Client: The target is a lipocalin-like domain-containing protein from Flavobacteriaceae.
Target sequence: MKKLSLLILIAFLTFSCSSSDDNEPEQNQTDPIIAKWQFGTVIYTYDDGSQNTNEPTACDLQSSYTFLANNTIELISLVPDNNNGCEVETVNFQYFNWSKVEDGKYRIVSKNPNEPEEVDIKNVTFESNKMIWAKIIDNPQTNVTKIENYFTRQN
Starting binder sequence: MEVIFESNAYSSEPTMEASEPLSPEEARAYRLAFRAAQRLAQRRLENPDPDDYLGPGVLMDEPLSVLGLNVEATAVLRPDGTLRVRLVELD

Predicted structure:
């Protein structure tokens, strides 16, 4: 099974939690997508119904998306280095955002400087501590018909 | 220079084969180019342009530039799920 990793360009967002304002409202986390999600298994389904499963690498397991209540996404992406370890992949996002389209469907938007905005609609299922992205593939160049990305909720 | 990466279902890391020995700096640049090609190939797999048929299994074939390295990158997804990325240095 070949792993086809979906790695979005890494952005290091400076997140400031310090506030001295008396008017700061309590944050309300009502959407199950709001969490830190560790990268996990990727499953490919083919037109004959067979499947191939790509287990995460050690570096994938240190990678994550964090979906924040303010509708931003933070990406931590690690890739192999030359010394049997992992290094952070540098990404320059102007913004990286999410919104809910409807139950089970989310819109993810990314923008790098001097490049067109990218929009992707994800079918998303939540099961216990997992988030699963599913994409139906209709591509005449391949016999892959579905890709599922599994993520594990982190504290 | 030609560098070929192959992602195998039975390996946690892609194999890399180069036509000539690579310095550590060159190897890093080619690995980053492979990651960029991998991301573009994934995007094309999920969101094909019907007017851009490149051939059976060919997900992308275009130039990339990473850390001063300029390559023509060709990514092919084989029927067994193997992704093969060929990176050929441009003059």
């Amino acid at each position: 099974m070949k792993k086809l990793s979906l790695l979005i360009l890494i952005a290091f967002l400076t997140f400031s939690c310090s506030s001295s304002d008396d008017n700061e409202p309590e944050q309300n986390q009502t959407d199950p997508i709001i969490a830190k999600w560790q990268f996990g298994t990727v499953i490919y389904t083919y037109d004959d119904g067979s499947q191939n499963t790509n287990e995460p690498t050690a570096c994938d397991l240190q990678s994550s998306y964090t979906f924040l209540a303010n509708n931003t996404i933070e990406l931590i992406s690690l890739v192999p280095d030359n010394n049997n370890g992992c290094e952070v992949e540098t990404v320059n996002f102007q913004y990286f955002n999410w919104s809910k389209v409807e139950d089970g469907k989310y819109r993810i938007v990314s923008k790098n400087p001097n490049e067109p905005e990218e929009v992707d609609i994800k079918n998303v299922t939540f099961e216990s501590n997992k988030m699963i992205w599913a994409k139906i593939i209709d591509n005449p160049q391949t016999n892959v018909t579905k890709i599922e990305n599994y993520f594990t909720r982190q504290n | 220079m030609e560098v070929i990466f192959e992602s195998n279902a039975y390996s946690s890391e892609p194999t890399m084969e180069a036509s000539e020995p690579l310095s550590p700096e060159e190897a890093r640049a080619y690995r980053l180019a492979f990651r960029a090609a991998q991301r573009l190939a994934q995007r094309r797999l999920e969101n094909p342009d019907p007017d851009d048929y490149l051939g059976p299994g060919v997900l992308m074939d275009e130039p990339l530039s990473v850390l001063g390295l300029n390559v023509e990158a060709t990514a092919v997804l084989r029927p067994d799920g193997t992704l093969r990325v060929r990176l050929v240095e441009l003059d």
The structures and the binding outcomes discussed here are all computed predictions, not laboratory measurements, so whether any design really binds is unknown.

Client: The first round is Glu6Gly/Ser7Phe/Tyr10Met, near the binder's N-terminus. What do the old residues touch, and what happens?

Consultant: None of the three holds a steady contact with the target in the starting design. The triple change ranks worse, so the start remains the parent. The model finds no placement of the variant it can trust, so there are no new contacts to read, and the old ones don't explain the drop.

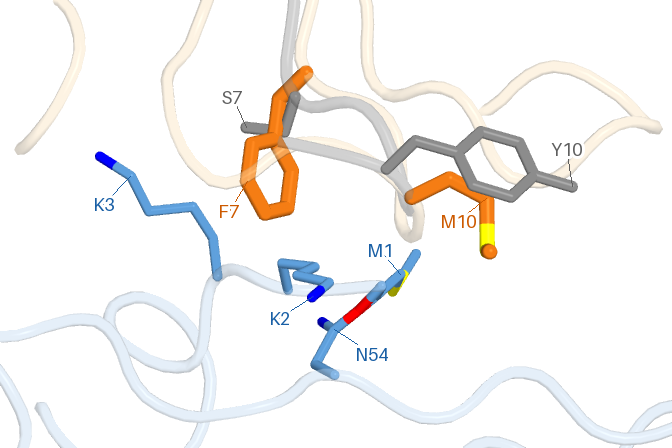
Close-up of the binder's Tyr10Met and Ser7Phe, with old side chains gray, new ones orange, and the target's Met1, Lys2, Lys3 and Asn54 blue. In every panel, a dashed line is a polar contact in that particular model; the text goes by what most predictions agree on, which may be fewer bonds.

Client: Next is Pro24Asp/Leu40Arg, both on the binder's first helix. Is either residue at work in the parent?

Consultant: Hardly. Pro24 grazes the target's Asn82, and Leu40 has no steady partner. With both changes, predicted affinity rises, and this design becomes the parent. Asp24 still only grazes Asn82, while Arg40 comes within light reach of the target's Glu115. The pose also shifts, and the binder's Tyr10 now packs against the target's Tyr44. An arginine near a glutamate is a plausible help, but the round can't separate the two changes.

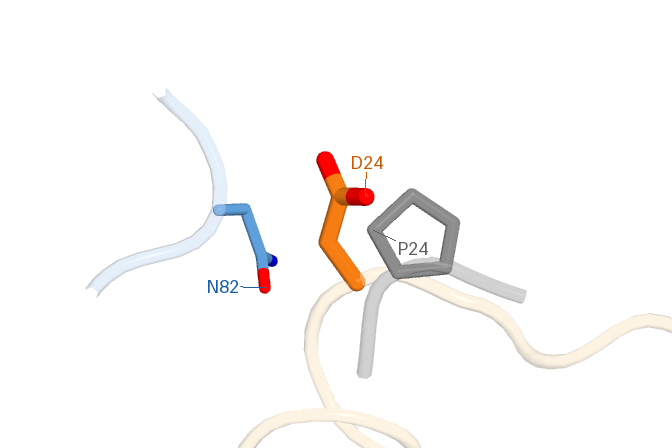
Close-up of the binder's Pro24Asp beside the target's Asn82.

Client: On that parent, take Ser12Glu/Glu46Gln/Tyr53Phe. Glu46 sits close to the target's Asp120, which has the same charge. What else does it do?

Consultant: Glu46, on the helix, also forms a salt bridge with the target's Lys122 and packs on Lys135 and Ile137. In the loops, Ser12 lightly touches Thr57 and Asp60, and Tyr53 packs on Gln141. The combined variant is predicted to bind far worse, so the parent stands. Its modelled pose is too uncertain to yield contacts. One likely factor is that neutral Gln46 cannot keep the charge pairing with Lys122, though the other two changes may share the blame.

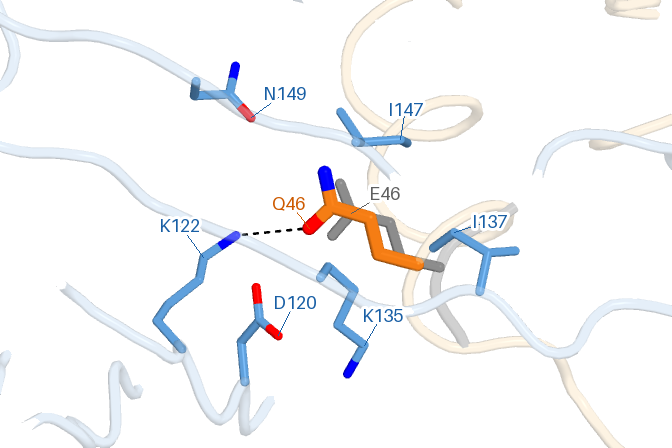
Close-up of the binder's Glu46Gln with the target's Asp120, Lys122, Lys135, Ile137, Ile147 and Asn149.

Client: Arg28Lys/Arg43His alters two helix residues that each form a salt bridge, Arg28 with the target's Glu87 and Arg43 with its Glu118. Does the binder tolerate that?

Consultant: The pair is predicted to weaken binding, and the parent is kept. Lys28 makes no steady contact, despite keeping the positive charge. His43 still packs on Glu118 and gains a hydrogen bond to Asp120, as does the binder's Asn47. But the pose shifts, and the binder's Tyr10 and Arg31 lose their contacts with the target's Tyr44 and Asn82. The new hydrogen bonds probably don't make up for two lost salt bridges.

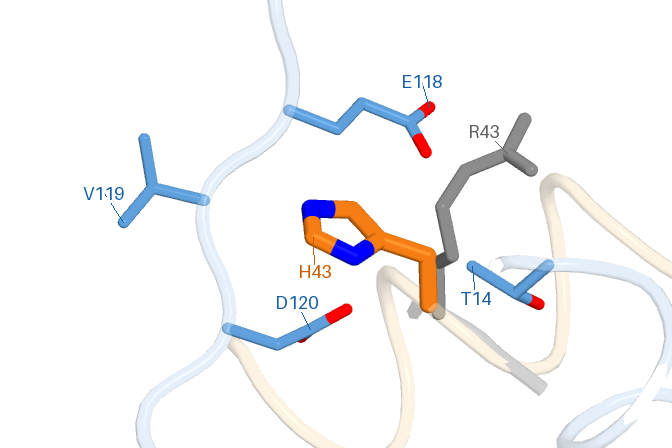
Close-up of the binder's Arg43His with the target's Thr14, Glu118, Val119 and Asp120.

Client: What about Arg35Tyr/Asp52Glu? Arg35 is on the helix, packed on the target's Val79, and Asp52 is in a loop, just touching Gln141.

Consultant: This one ranks better and becomes the parent. Tyr35 packs on both Val79 and Pro80, while Glu52 touches Gln141 as lightly as before. Nearby, the binder's Arg31 gains a salt bridge with Glu87, packing on Asp81 and a hydrogen bond to the backbone of Pro80. An aromatic ring plausibly suits the nonpolar Val79 and Pro80 better than a charged side chain does, though Asp52Glu is not ruled out as a contributor.

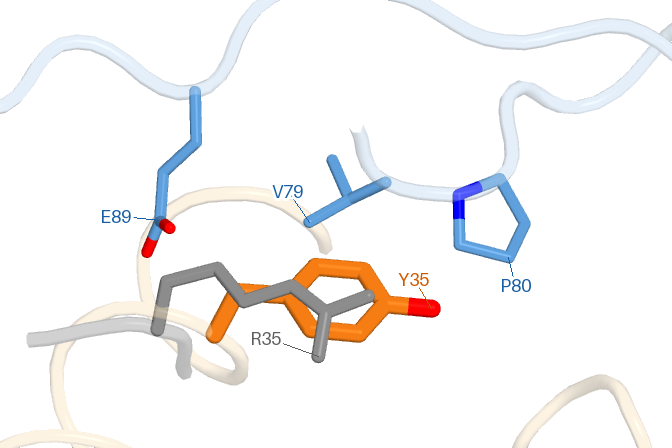
Close-up of the binder's Arg35Tyr with the target's Val79, Pro80 and Glu89.

Client: Now Leu32Arg/Val76Thr. Leu32, on the helix, lightly touches the target's Val79 and Glu87, and Val76, on a strand, touches nothing steadily. Could an arginine use Glu87?

Consultant: It does, yet the variant ranks worse and the parent stays. Arg32 forms a salt bridge with Glu87, but the pose shifts and the binder's Arg31 loses its own bridge to that same residue, along with its packing on Asp81. Thr76 still has no steady contact. The new bridge looks more like an exchange than a gain.

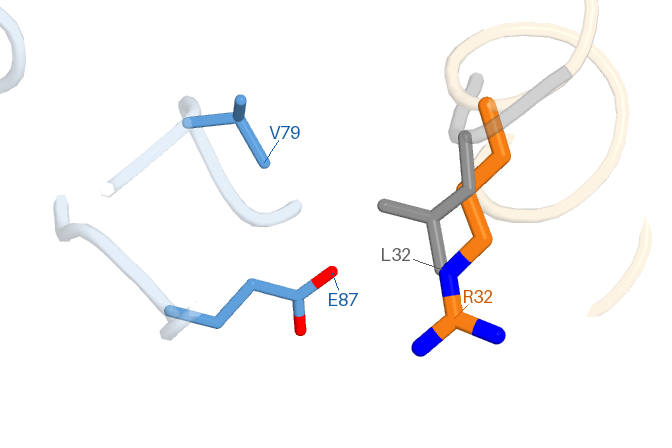
Close-up of the binder's Leu32Arg with the target's Val79 and Glu87.

Client: The following round is Tyr35Glu/Gln42Met/Leu59Phe. In the parent, Tyr35 packs on Val79 and Pro80, Gln42 hydrogen-bonds to the target's Tyr44, and Leu59, on a strand, just reaches Asn139. What does the model say?

Consultant: Predicted affinity falls sharply, and the parent is unchanged. No reliable pose emerges, so the new contacts are unknown. A negative charge is probably a poor match for the nonpolar patch under Tyr35, and Met42 would lack a polar group for Tyr44. The round can't apportion the loss.

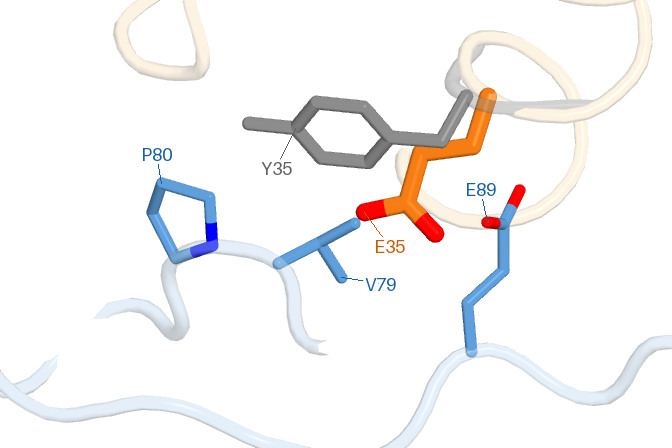
Close-up of the binder's Tyr35Glu, the variant laid onto the earlier design's pose, with the target's Val79, Pro80 and Glu89.

Client: Arg78Glu/Thr82Ile/Val88Thr lies on the binder's strands, and none of the three old residues steadily touches the target. Does it matter at all?

Consultant: It is predicted to strengthen binding, and the triple change is carried into the new parent. The replacements touch nothing either. Elsewhere, the binder's Asn8 packs on Asn54, and Tyr10 reaches Val42 and Ile147, while Arg31 gives up Asp81 and the Pro80 backbone, and Tyr35 gives up Pro80. The contacts don't show why three distant changes would help.

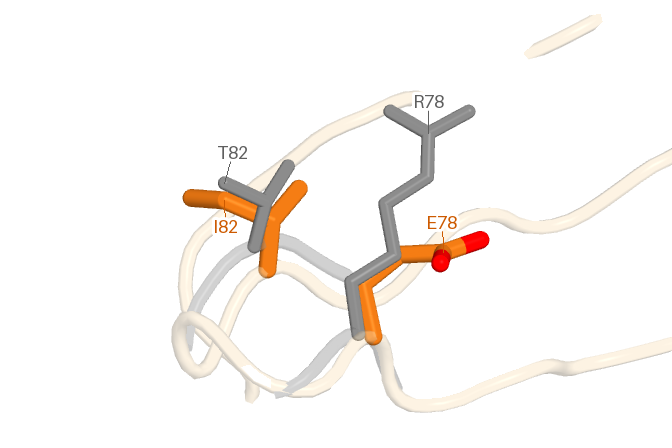
Close-up of the binder's Arg78Glu and Thr82Ile, with no target residue close enough to be drawn.

Client: With that parent, consider Ala36Met/Asn47Gln. Ala36, on the helix, brushes the target's Val91 and Asn92, and Asn47, in the loop after it, hydrogen-bonds to Asp120 and Lys135.

Consultant: The double change ranks worse, leaving the parent in place. Met36 does pack on Val91, but the binder's Val66 loses its contact there. Gln47 keeps the bond to Asp120 and drops the one to Lys135. The longer side chain may simply fit less well between those two partners.

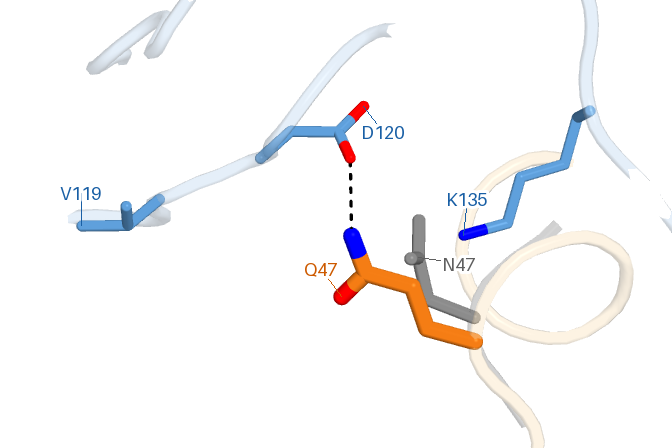
Close-up of the binder's Asn47Gln with the target's Val119, Asp120 and Lys135.

Client: Ala9Met/Arg43Ser comes back to Arg43, which again packs on and salt-bridges the target's Glu118. Ala9, in a loop, only brushes Tyr44. How does the pair do?

Consultant: It is predicted to bind worse, and the parent holds. Met9 packs on Tyr44 and bonds to it through its own backbone. Ser43 still hydrogen-bonds to Glu118, but it is short and uncharged, so the salt bridge is gone. That loss probably outweighs the extra packing at position 9.

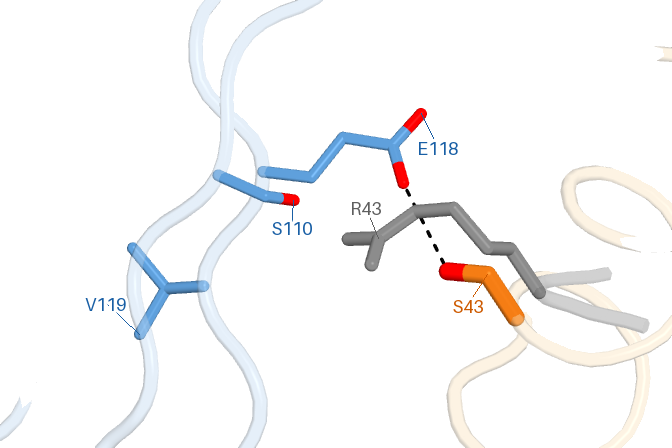
Close-up of the binder's Arg43Ser with the target's Ser110, Glu118 and Val119.

Client: Leu32Phe/Glu46Tyr puts aromatic rings at two helix positions. Leu32 now packs on the target's Val91, and Glu46 keeps its Lys122 salt bridge, its packing on Lys135 and Ile137, and its uneasy closeness to Asp120. Is more surface better?

Consultant: Not by this prediction: the variant ranks worse, and the parent remains. Phe32 spreads over Val79, Glu87, Glu89 and Val91, and Tyr46 packs on Lys135, Ile137 and Ile147. However, the salt bridge to Lys122 disappears, and the binder's Tyr53 lets go of Pro140. Added packing apparently doesn't repay the lost charge pairing.

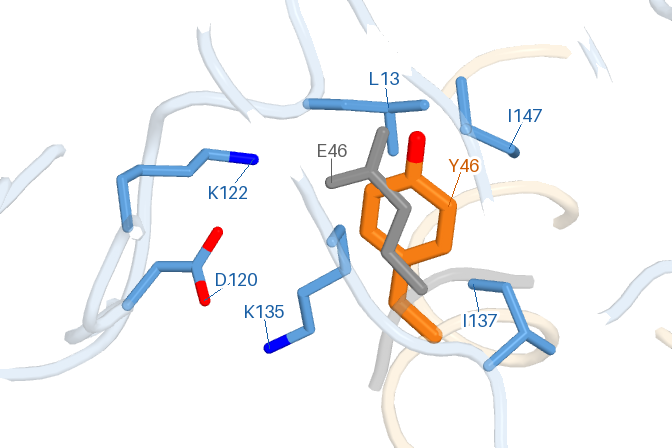
Close-up of the binder's Glu46Tyr with the target's Leu13, Asp120, Lys122, Lys135, Ile137 and Ile147.

Client: Asn8Gly/Leu32Arg/Val76Thr repeats an earlier pair and adds a change at Asn8, on the first strand. Asn8 hydrogen-bonds to the target's Tyr44 and packs on Tyr44 and Asn54. Leu32 packs on Val91, and Val76 is idle.

Consultant: Predicted affinity drops a long way, and the parent is retained. Gly8 barely meets Tyr44 and Asn54, Arg32 only skims Glu89 and Thr90, and Thr76 is idle too. The binder's Ser12, Tyr53 and Val66 lose contacts with Val79, Pro140 and Val91, while Tyr10 gains a backbone hydrogen bond to Tyr44. Glycine has no side chain to replace asparagine's contacts, which may explain part of the fall.

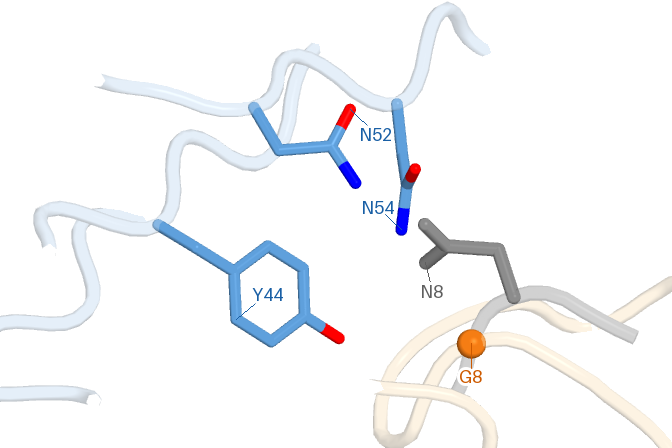
Close-up of the binder's Asn8Gly with the target's Tyr44, Asn52 and Asn54.

Client: Then Leu45Lys/Leu59Ala. Leu45, late in the helix, packs on the target's Ile147 and bonds to Asn139 through its backbone, and Leu59 lightly touches Asn139.

Consultant: This ranks far worse, so the parent doesn't change. The model offers no dependable pose to inspect. A charged lysine is likely a poor substitute for leucine against Ile147, but the round can't separate its effect from that of Leu59Ala.

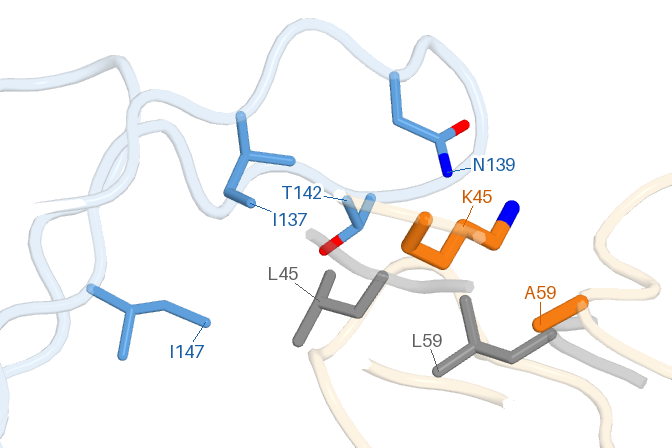
Close-up of the binder's Leu45Lys and Leu59Ala with the target's Ile137, Asn139, Thr142 and Ile147.

Client: Ala36Glu/Arg43Asp reverses the charge at Arg43, the salt-bridge partner of the target's Glu118. Ala36 still just brushes Val91 and Asn92. What follows?

Consultant: The pair is predicted to weaken binding greatly, and the parent survives. Neither new residue keeps a steady contact. The binder's Tyr10 and Leu45 pick up Asn54 and Thr142, but Ser12, Tyr35 and Tyr53 lose Val79, Glu89 and Pro140. Asp43 would face Glu118 with like charge, a probable source of repulsion.

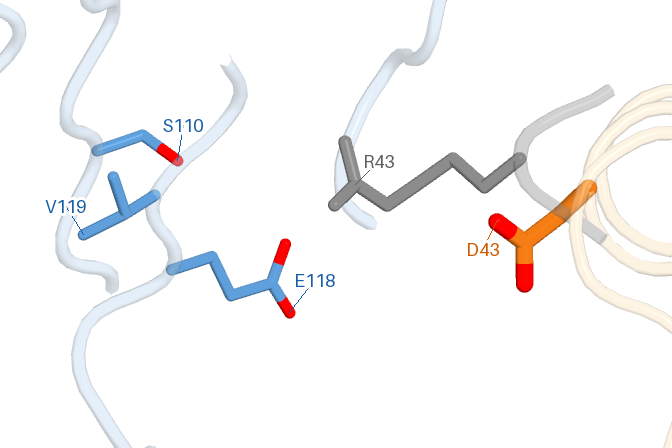
Close-up of the binder's Arg43Asp with the target's Ser110, Glu118 and Val119.

Client: Leu32Arg returns in Leu32Arg/Arg40Leu/Arg86Glu. In the parent, Leu32 packs on Val91, Arg40 salt-bridges the target's Glu115, and Arg86, on a strand, touches nothing.

Consultant: The triple ranks worse, and the parent carries on. Arg32 gains a salt bridge with Glu87, but Leu40 can't form one with Glu115 and has no steady contact. Glu86 stays clear of the target. The pose shifts, and the binder's Val66 leaves Val91. One bridge is gained and another lost, with nonpolar contact at Val91 likely lost as well.

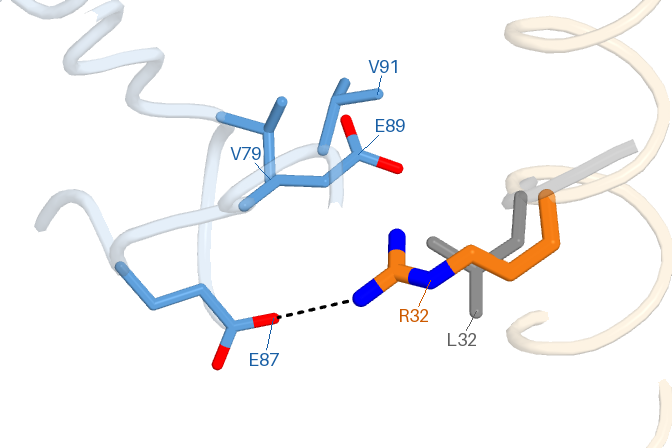
Close-up of the binder's Leu32Arg with the target's Val79, Glu87, Glu89 and Val91.

Client: Ala9Tyr/Glu13Gln/Val58Gln changes three loop residues. Ala9 brushes Tyr44, Glu13 packs on Thr57 and Pro80, and Val58 brushes Gln141. Does a large ring at position 9 find a place?

Consultant: It finds contacts, packing on the target's Asn52 and Asn54, but the variant is predicted to bind worse and the parent is kept. Gln13 holds Pro80 and loses Thr57, and Gln58 is no closer to Gln141. The pose shifts: Arg31, Tyr35 and Leu45 gain contacts, while Asn8 loses Asn54 and Tyr10 loses Val42 and Ile147. The bulk of Tyr9 may be crowding those neighbors.

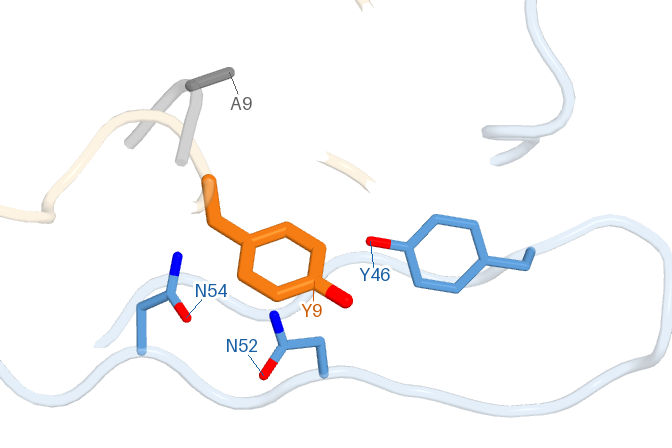
Close-up of the binder's Ala9Tyr, the old binder laid onto the new pose, with the target's Tyr46, Asn52 and Asn54.

Client: Tyr10Met reappears in Tyr10Met/Tyr53Trp/Val58Leu, all in loops. Tyr10 packs on Val42, Tyr44 and Ile147, Tyr53 on Pro140 and Gln141, and Val58 brushes Gln141.

Consultant: Here predicted affinity rises, and all three changes join the parent. Met10 keeps only Tyr44, and Trp53 keeps only Gln141, while Leu58 gains a hydrogen bond to Gln141 through its backbone. The binder's Asn8 now bonds to Asn52 and, through its backbone, to Asn54, and Ala9 packs on Tyr44. Some packing by Asn8, Ser12 and Glu13 is lost. Better polar contacts along this edge may be the reason, but no single change can claim the gain.

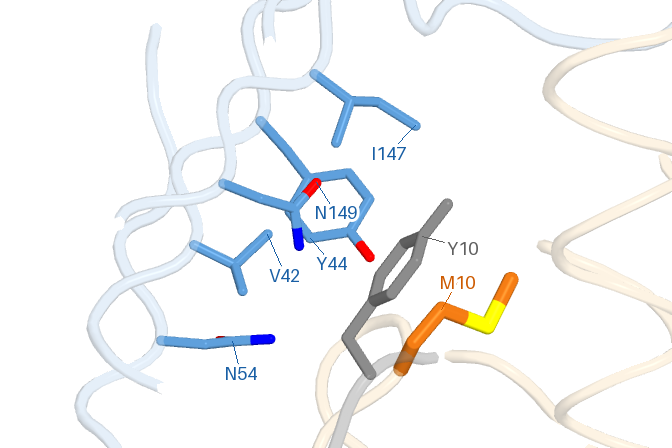
Close-up of the binder's Tyr10Met with the target's Val42, Tyr44, Asn54, Ile147 and Asn149.

Client: So which design is best overall?

Consultant: The one from that last round, which ranks far better than the start.
Final binder sequence: MEVIFESNAMSSEPTMEASEPLSDEEARAYRLAFYAAQRRAQRRLENPDPDEWLGPGLLMDEPLSVLGLNVEATAVLEPDGILRVRLTELD

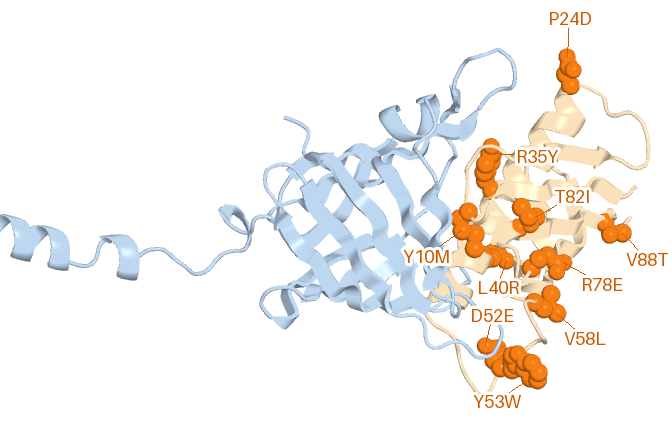
The whole final complex, with the target pale blue, the binder pale orange, and side chains that differ from the start shown as orange spheres.

Client: What does this target want from a binder?

Consultant: The predictions favor a helix carrying positive charge toward the target's acidic residues. Arg28 faces Glu87, Arg39 faces Glu89, Arg40 faces Glu115 and Arg43 faces Glu118. Histidine, serine and aspartate at 43 all rank worse, aspartate by the most, though always alongside another change.

Client: And where should the helix not be positive?

Consultant: At 46, glutamate pairs with Lys122 despite Asp120 nearby, and variants with glutamine or tyrosine there rank worse. At 32, leucine is favored: arginine loses in three combinations, even when it reaches Glu87, and phenylalanine loses in one. Position 45 favors a nonpolar leucine near Ile147, and 35 an aromatic tyrosine against Val79. Small Ala36 and Asn47 also look worth keeping.

Client: What about the loops and the first strand?

Consultant: Keep Asn8 for its polar contacts with Asn52 and Asn54, and a small alanine at 9, since methionine and tyrosine both rank worse in company. Trp53 suits Gln141 in the best design, whereas a variant with phenylalanine there fares badly. Met10 is less certain, appearing in one losing and one winning combination. Avoid judging a change by its new contacts alone: several variants gain some and still rank worse, and one improves with no contact at the changed positions.